Reading a nanobody interface with a DUF1801 protein

The target is a DUF1801 domain-containing protein from Flavobacteriales, possibly just one domain of it. Its binding site spans strands and loops, mixing aromatic and other hydrophobic side chains with polar groups and lysines.

Target sequence: MHILHELILKIMPDAQLWFLDGKNNEGKIISNPNIGYGLLNLHYTGGKTKAFYQIGMSANTGGISLYIMGIKDKAYLAQTFARQLGKANVSGYCIHFKSLKDLNMTVLEEIIRFGSGPK

Starting nanobody: QVKLEESGGGLVQAGGSLRLSCAASERSLAKKPMAWFRQAPGAEREFVAVIQWYDGNTYYADSVKGRFTISRDNAKVTVYLQMNNLKREDTAVYFCAVAKYDFFNDDEDDYEYWGQGTQVTVSS

Predicted structure:
């Protein structure tokens, strides 16, 4: 977590930080805590919008999840990066891995740069 | 192609029990949160329960807490909903769903794959 946090801040030094405790408006825990970086607007059906982070991360018992928000083509992340990234599970908006040592760090940096920009 | 198939719905008398199942077609979904939502006639779809994969935590809507139990079989990529002490207000189409992300999972807008639904009808 610490090494990944510093890498994201190196790429996104002026990013807004989010510290989400995983609770809903009623105070119930509905997800793991997560740290977010940057700001974008998510657009939903019916014209609903939500301000949220561009990149997020969370720790869990299986490892670390890295979220790349705002992707228009949910096949893009896997098609573009999965074969080069190393030992990770790459899906539409999420990269899950056990250890940074399992990853190609150059490819991980490319993913973070992709997530920090327009998509 | 991702496919979610619910089963186990039906007609049951109030106070009875049903067990719903939902099988996912892709093993890649085994590590995603899975949830149940329901929609009564003329109502909006509402959250029922979710189970997190990595730490096994479960969350329930207040209306079903203590009566319903969500569980999963990670080897089969299957989620279950055990529904006990059913009430007339539990009558609905029940949908299985897989989350986009593993946070804030009681909002249906954060779910990307959905089953066709299975009818549960509770008669008095």
């Amino acid at each position: 977590m610490h090494i990944l946090h510093e890498l994201i801040l190196k790429i996104m030094p002026d990013a807004q930080l989010w510290f989400l405790d995983g609770k809903n408006n009623e105070g119930k825990i509905i997800s793991n805590p997560n740290i977010g970086y940057g700001l974008l607007n998510l657009h939903y059906t019916g014209g609903k919008t939500k301000a949220f982070y561009q990149i997020g991360m969370s720790a869990n018992t299986g490892g670390i999840s890295l979220y790349i928000m705002g992707i228009k083509d949910k096949a893009y992340l896997a098609q573009t990066f999965a074969r080069q990234l190393g030992k990770a599970n790459v899906s539409g908006y999420c990269i899950h891995f056990k250890s940074l040592k399992d990853l190609n760090m150059t490819v991980l940096e490319e993913i973070i740069r992709f997530g920090s920009g327009p998509k | 192609q991702v496919k979610l198939e619910e089963s186990g719905g039906g007609l049951v008398q109030a106070g009875g029990s049903l067990r719903l199942s939902c099988a996912a077609s892709e093993r890649s979904l085994a590590k995603k949160p899975m949830a149940w939502f329901r929609q009564a006639p003329g109502a909006e779809r509402e959250f029922v329960a979710v189970i997190q994969w990595y730490d096994g935590n479960t969350y329930y809507a207040d209306s079903v807490k203590g009566r319903f139990t969500i569980s999963r079989d990670n080897a089969k990529v299957t989620v279950y909903l055990q529904m006990n002490n059913l009430k007339r207000e539990d009558t609905a189409v029940y949908f299985c769903a897989v989350a986009k992300y593993d946070f804030f999972n009681d909002d249906e807008d954060d779910y990307e794959y959905w089953g066709q639904g299975t009818q549960v009808t509770v008669s008095s």

Nothing here is measured in a lab: the structures are predicted, and each outcome is a computed judgment of the interface. Numbering runs sequentially along each chain, and residues belong to the binder unless labelled as the target's.

At the start, CDR3 rests Y101, F103 and F104 against a patch formed by target I30, F52, Y67, M69 and Y93, while its acidic residues reach target K48 and K74. Each step mutates the incumbent, the best design so far.

Step 1 is D102L+D106W, and its predicted binding outlook is strongly negative. In CDR3, D102 hydrogen-bonds to target Y67 and D106 to target N24. Hydrophobic replacements probably forfeit these bonds, but the variant cannot be placed reliably, and neither mutation can be blamed alone.

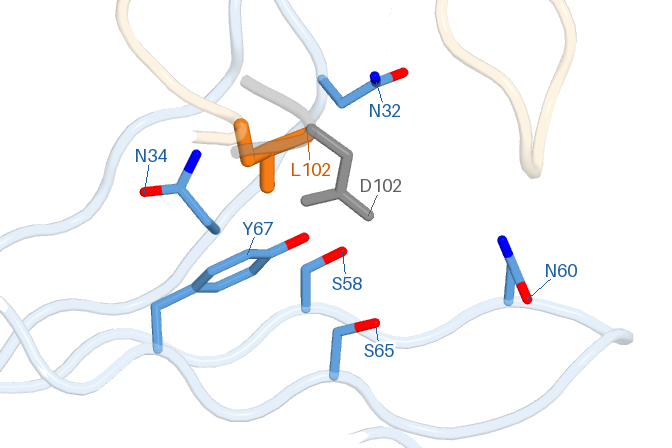
D102L near target N32, S65 and Y67, with the old side chain gray, the new one orange and target residues blue. In every panel, a dashed line is a polar contact in that particular model; a bond that most other predictions lack is treated as absent in the text.

In step 2, the binder bearing K32V+D55Y+D107Q is predicted to stick worse than the incumbent. K32 in CDR1 hydrogen-bonds to target S91, D55 in CDR2 grazes target N32 and T61, and D107 forms a salt bridge with target K48. Valine cannot keep that hydrogen bond, nor glutamine the charge pair, though the new arrangement is uncertain.

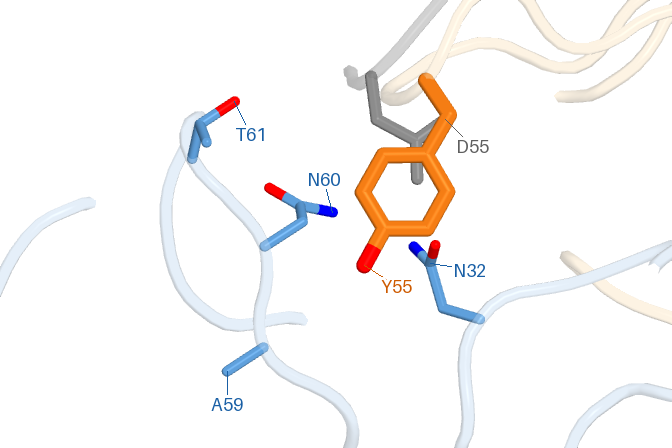
D55Y beside target N32, N60 and T61.

Step 3 sets Y101S against the incumbent, and the computed outcome is strongly negative for binding. The Y101 ring lies against target M69 and Y93. No dependable pose emerges for the variant, but serine is presumably too small and polar to cover that surface.

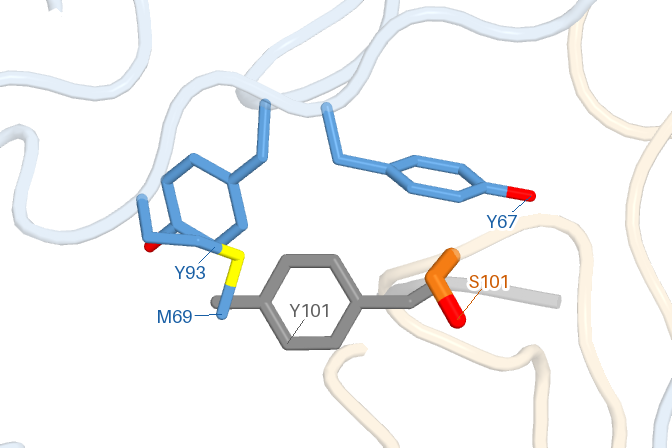
Y101S laid onto the earlier pose, with target Y67, M69 and Y93.

Step 4 tries Y101V, whose predicted binding outlook is negative. Its placement is also unresolved. The milder loss than with serine suggests that a hydrophobic side chain partly suits target M69 and Y93, while lacking the reach of a ring.

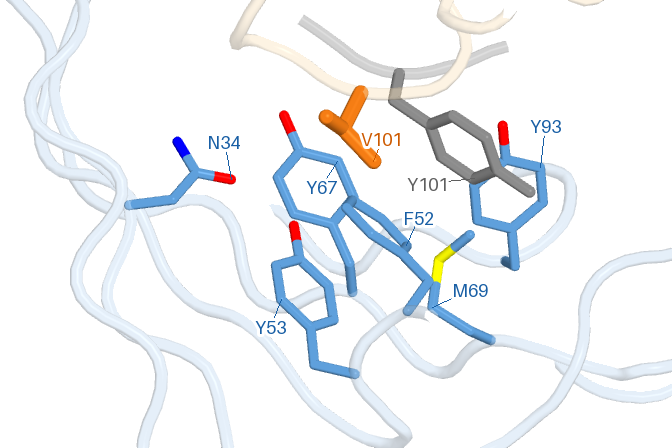
Y101V near target F52, Y67, M69 and Y93.

With Y101V+F104W in step 5, the binder is expected to hold less well than the incumbent. F104 sits against target I30 and F52. Enlarging it does not make up for losing Y101, and the model cannot say where the tryptophan settles.

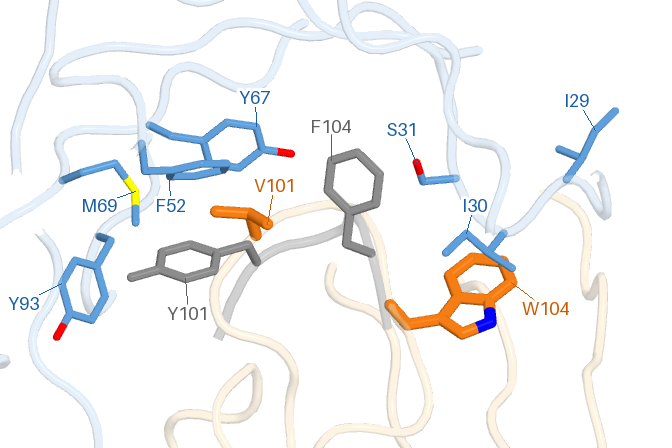
Y101V+F104W with target I30, F52, M69 and Y93.

Step 6, Y59F+Y101K, computes as much worse for binding. Y59 in CDR2 leans on target I29 and I30, and phenylalanine preserves its ring, whereas lysine brings charge to the position facing target M69 and Y93. The earlier single mutations make Y101K the likelier culprit, though there is no trustworthy pose to check.

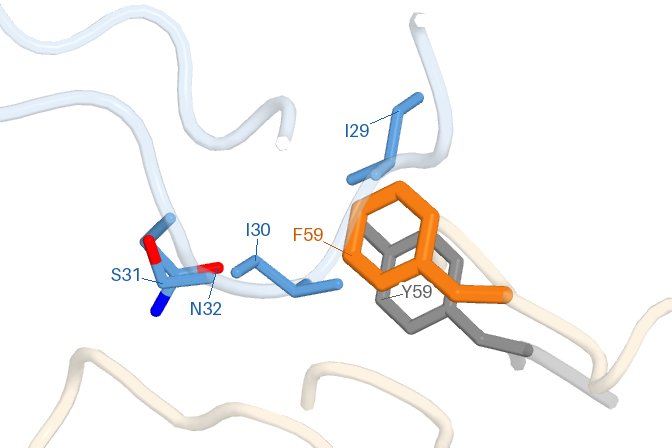
Y59F beside target I29, I30, S31 and N32.

For step 7, K32L+Y54H+D109I, the modelled binding outlook is negative. K32 bonds to target S91, Y54 in CDR2 contacts target N60, T61, G62 and H96, and D109 touches target Y44 while pairing with target K48. Lost polar interactions could explain the drop, but the variant's geometry is unsettled.

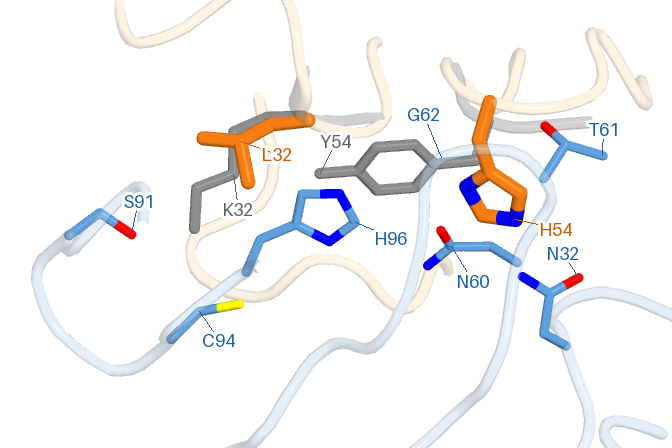
K32L+Y54H laid onto the earlier pose, with target N60, S91 and H96.

In step 8, the binder carrying D102N+F103Y+D109Q is predicted to stick far worse. D102 and F103 both touch target Y67, and F103 also meets target F52 and M69. The mutations add a hydroxyl at this patch and remove negative charges, including a partner of target K48. Either could matter, and no reliable pose is available.

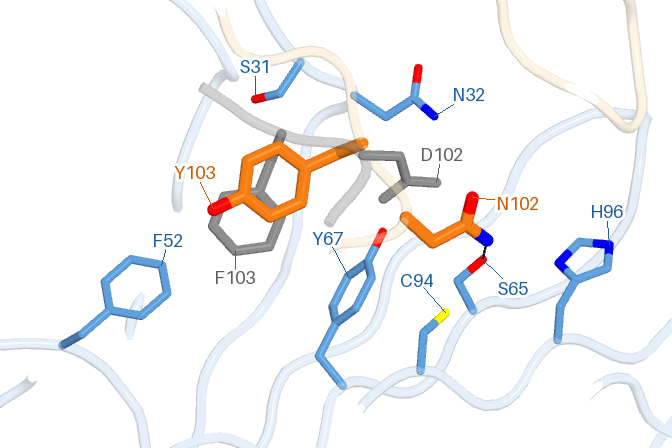
D102N+F103Y near target F52, S65 and Y67.

Step 9 compares K100R+F104L with the incumbent, still the starting design, and the computed outcome is positive for binding. Both mutations carry forward. Position 100 leaves target Y93 and approaches the like charge of target K74, while position 104 trades its packing for a backbone hydrogen bond to target S31.

The whole binder shifts: K31 gains a hydrogen bond to the target V90 backbone, framework F47 meets target I30, K32 also nears target K74, and Y54 leaves the target loop around T61. The benefit may come from this repositioning, since the local contacts alone do not explain it.

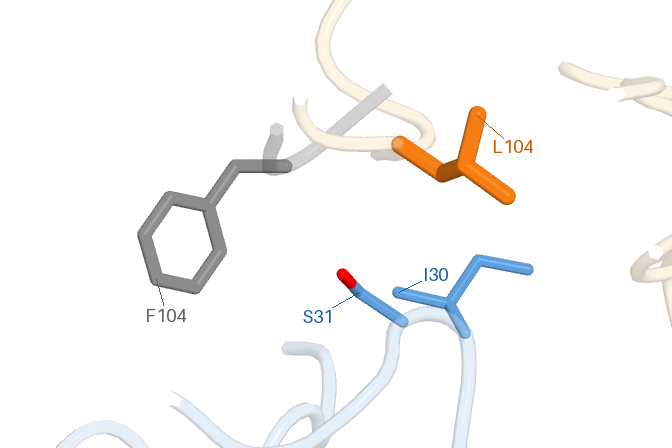
F104L with target I30 and S31, the old binder laid onto the new pose.

Step 10 is Y54L+D55T+Y59R, with a strongly negative predicted binding outlook. In the incumbent, Y54 now hydrogen-bonds to target S65, D55 to target N60, and Y59 to target N32 while lying along target I29, I30 and S31. The variant has no credible placement, plausibly because so much of CDR2's contact surface changes together.

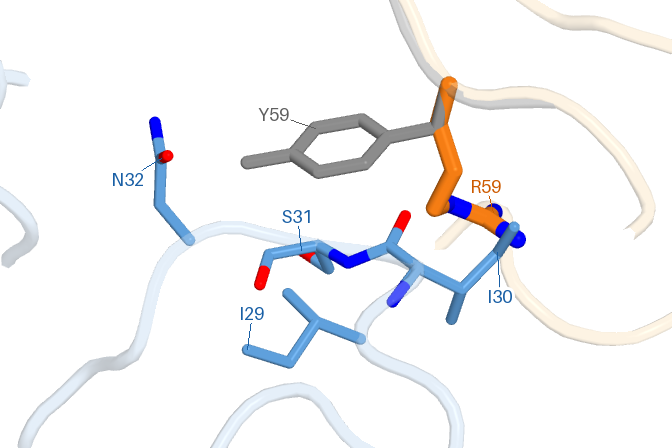
Y59R laid onto the earlier pose, with target I29, I30, S31 and N32.

In step 11, the binder bearing F103L+D110E is predicted to stick better and becomes the incumbent. L103 keeps target Y67 but exchanges target F52 and M69 for target S31 and N34. E110 retains the hydrogen bond to target Y44 and the salt bridge to target K50, and adds packing against that tyrosine, perhaps through its extra methylene. Either mutation could outweigh the contacts that F47 and Y59 lose.

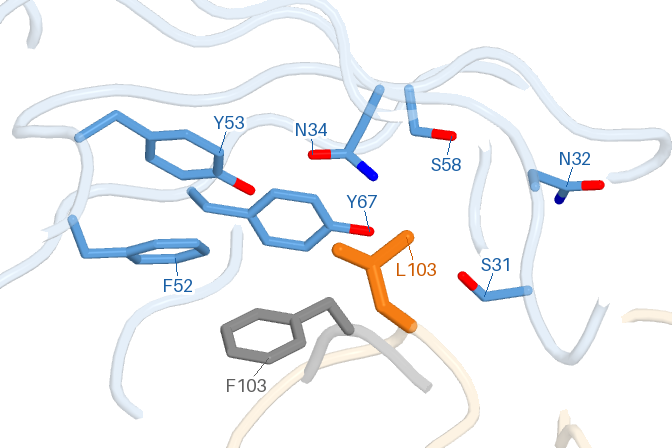
F103L among target S31, N34, F52 and Y67.

Step 12, K32E+T58A+D109E, computes as positive for binding, and all are kept. E32 gives up packing against target S91 but replaces a positive charge near target K74, which may ease repulsion. The longer E109 loses touch with target Y44 yet reaches target K50 as well as K48. Position 58 makes no lasting contact either way, and the individual contributions remain unknown.

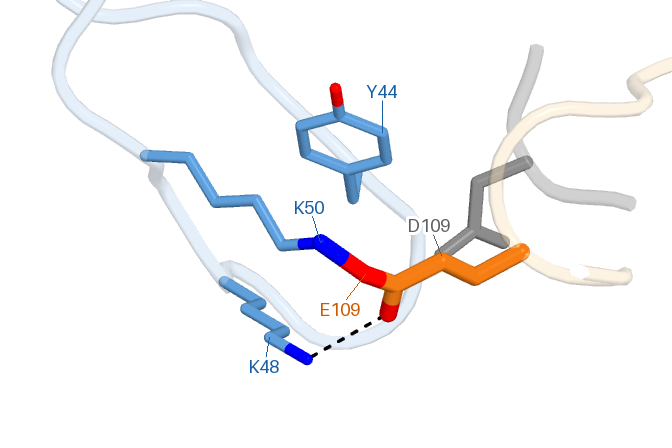
D109E with target Y44, K48 and K50.

For step 13, K31H+Y101F+E109D, the expected binding outlook is negative. H31 preserves the contacts with target V90 and S91. F101, lacking the hydroxyl, loses a hydrogen bond to the target H43 backbone along with packing against target Y44, and D109 falls short of target K50. These losses are the more plausible causes.

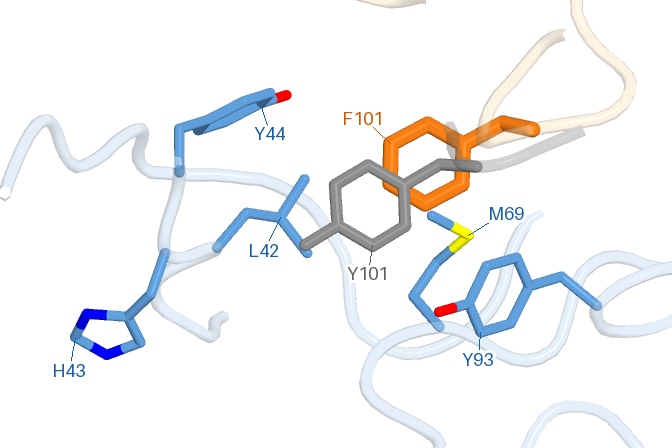
Y101F among target L42, H43, Y44, M69 and Y93.

With Y54P+R100K+E112S in step 14, the binder is modelled to hold worse than the incumbent. It adopts a different pose. Position 54 abandons target S65, C94 and H96 for target N60, while K100 and S112 both settle against target Y93. The backbone hydrogen bond from R100 and the salt bridge from E112, both to target K74, disappear, so several losses may contribute.

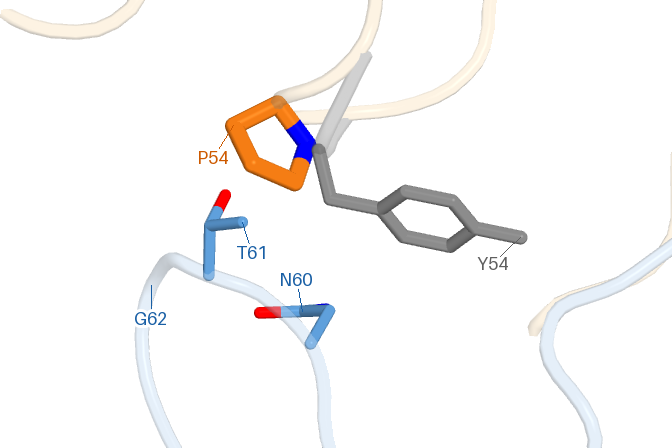
Y54P with target N60, T61 and G62, the old binder laid onto the new pose.

Step 15 sets N57K against the incumbent, and the computed outcome is about flat for binding. In CDR2, N57 only brushes target N32, whereas lysine hydrogen-bonds to it. Such a bond may merely repay the cost of displacing water and restraining a flexible side chain. The incumbent keeps N57.

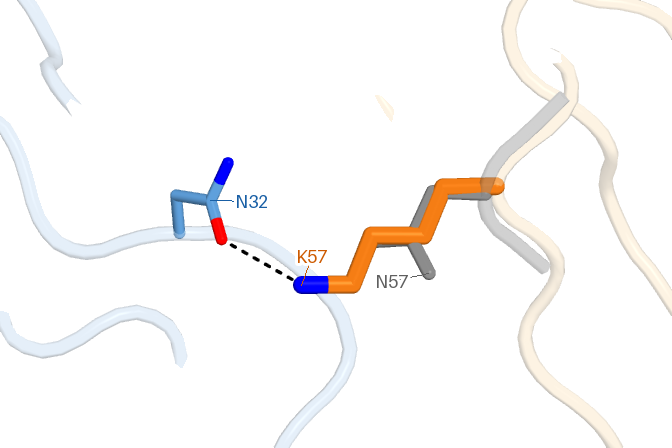
N57K beside target N32.

Step 16 is L104R, and its predicted binding outlook is negative. Leucine rests on target S31, while arginine only skims target I30, S31 and N32. F47 and Y59 also lose contacts along that stretch, suggesting that a long, charged side chain disturbs the fit around it.

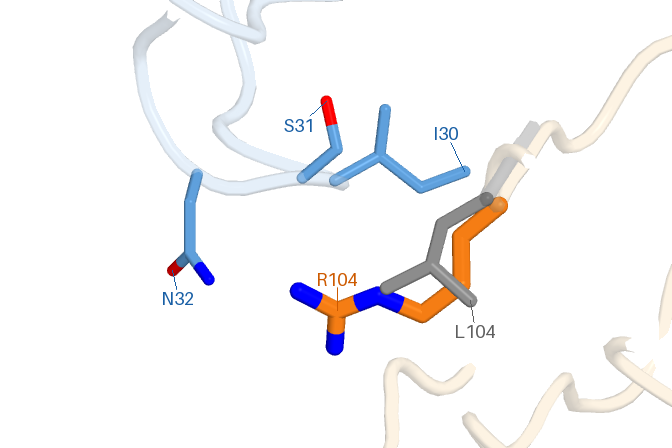
L104R near target I30, S31 and N32.

In step 17, the binder bearing D102G is predicted to stick better and becomes the incumbent. Aspartate hydrogen-bonds to target S91 and the backbone of target G92 and Y93, while glycine makes little contact. In exchange, E32 bonds to the target G92 backbone, Y54 packs against target S65, and Y101 against target H43. Removing a confined charge, or freeing the backbone, may let these residues seat better. The earlier leucine and asparagine also removed the charge, but kept bulk and came with other mutations before the pose shifted.

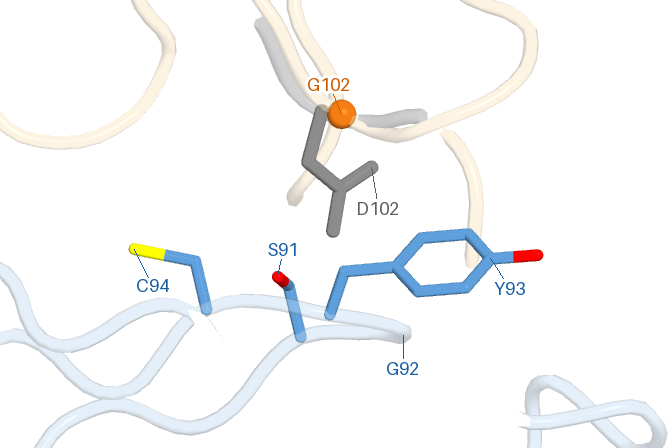
D102G beside target S91, G92, Y93 and C94.

Step 18, R100Q+E112A, computes as negative for binding. Q100 stays against target Y44 and bonds to the backbone of target H43 and T45, but both mutated positions release target K74. E32 pairs with that lysine instead and loses its bond to target G92. The new interactions apparently do not repay the old.

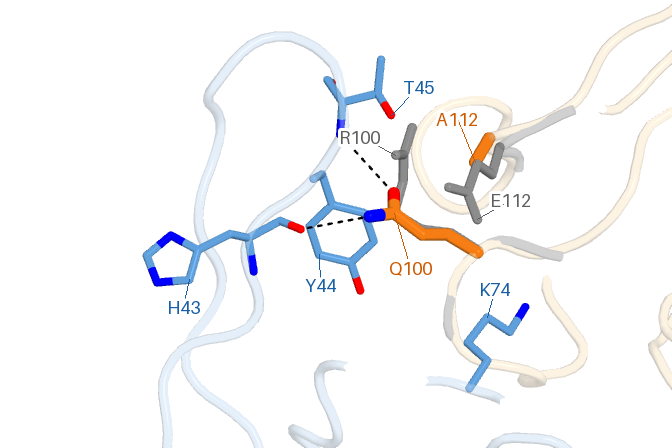
R100Q+E112A with target H43, Y44, T45 and K74.

The best design is the incumbent from step 17, carrying K32E+T58A+K100R+D102G+F103L+F104L+D109E+D110E. It is predicted to bind far better than the start, and its interface is modelled with confidence.

Final sequence: QVKLEESGGGLVQAGGSLRLSCAASERSLAKEPMAWFRQAPGAEREFVAVIQWYDGNAYYADSVKGRFTISRDNAKVTVYLQMNNLKREDTAVYFCAVARYGLLNDDEEEYEYWGQGTQVTVSS

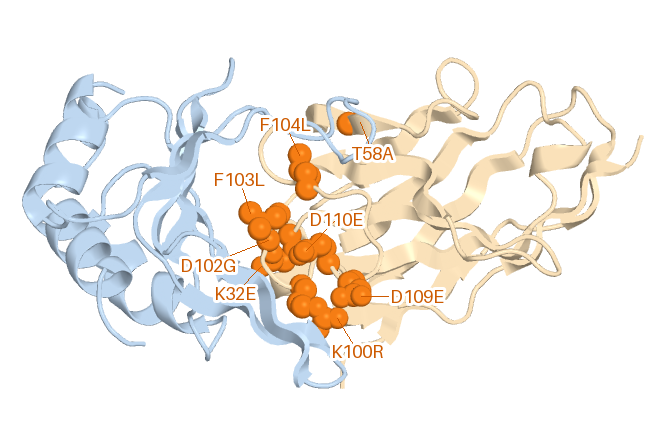
The final complex, with the target pale blue, the binder pale orange and side chains that differ from the start as orange spheres.

Against this target, the predictions favor tyrosine at 101, its ring against target L42, Y44, M69 and Y93 and its hydroxyl available to the target H43 backbone. Nearby, single mutations support glycine over aspartate at 102 and leucine over arginine at 104. L103 ends up against target F52 and Y67, while W53, Y54 and Y59 spread aromatic contact across target C94, H96, I29 and I30.

The predictions also favor acids facing the target's lysines: E109 at K48, E110 at K50 and E112 at K74, with R100 and E32 alongside. These preferences come from combined mutations and are less certain. The changes to avoid are small side chains at 101, arginine at 104 and, more tentatively, replacing the CDR2 tyrosines or stripping the acidic partners from the target's lysines.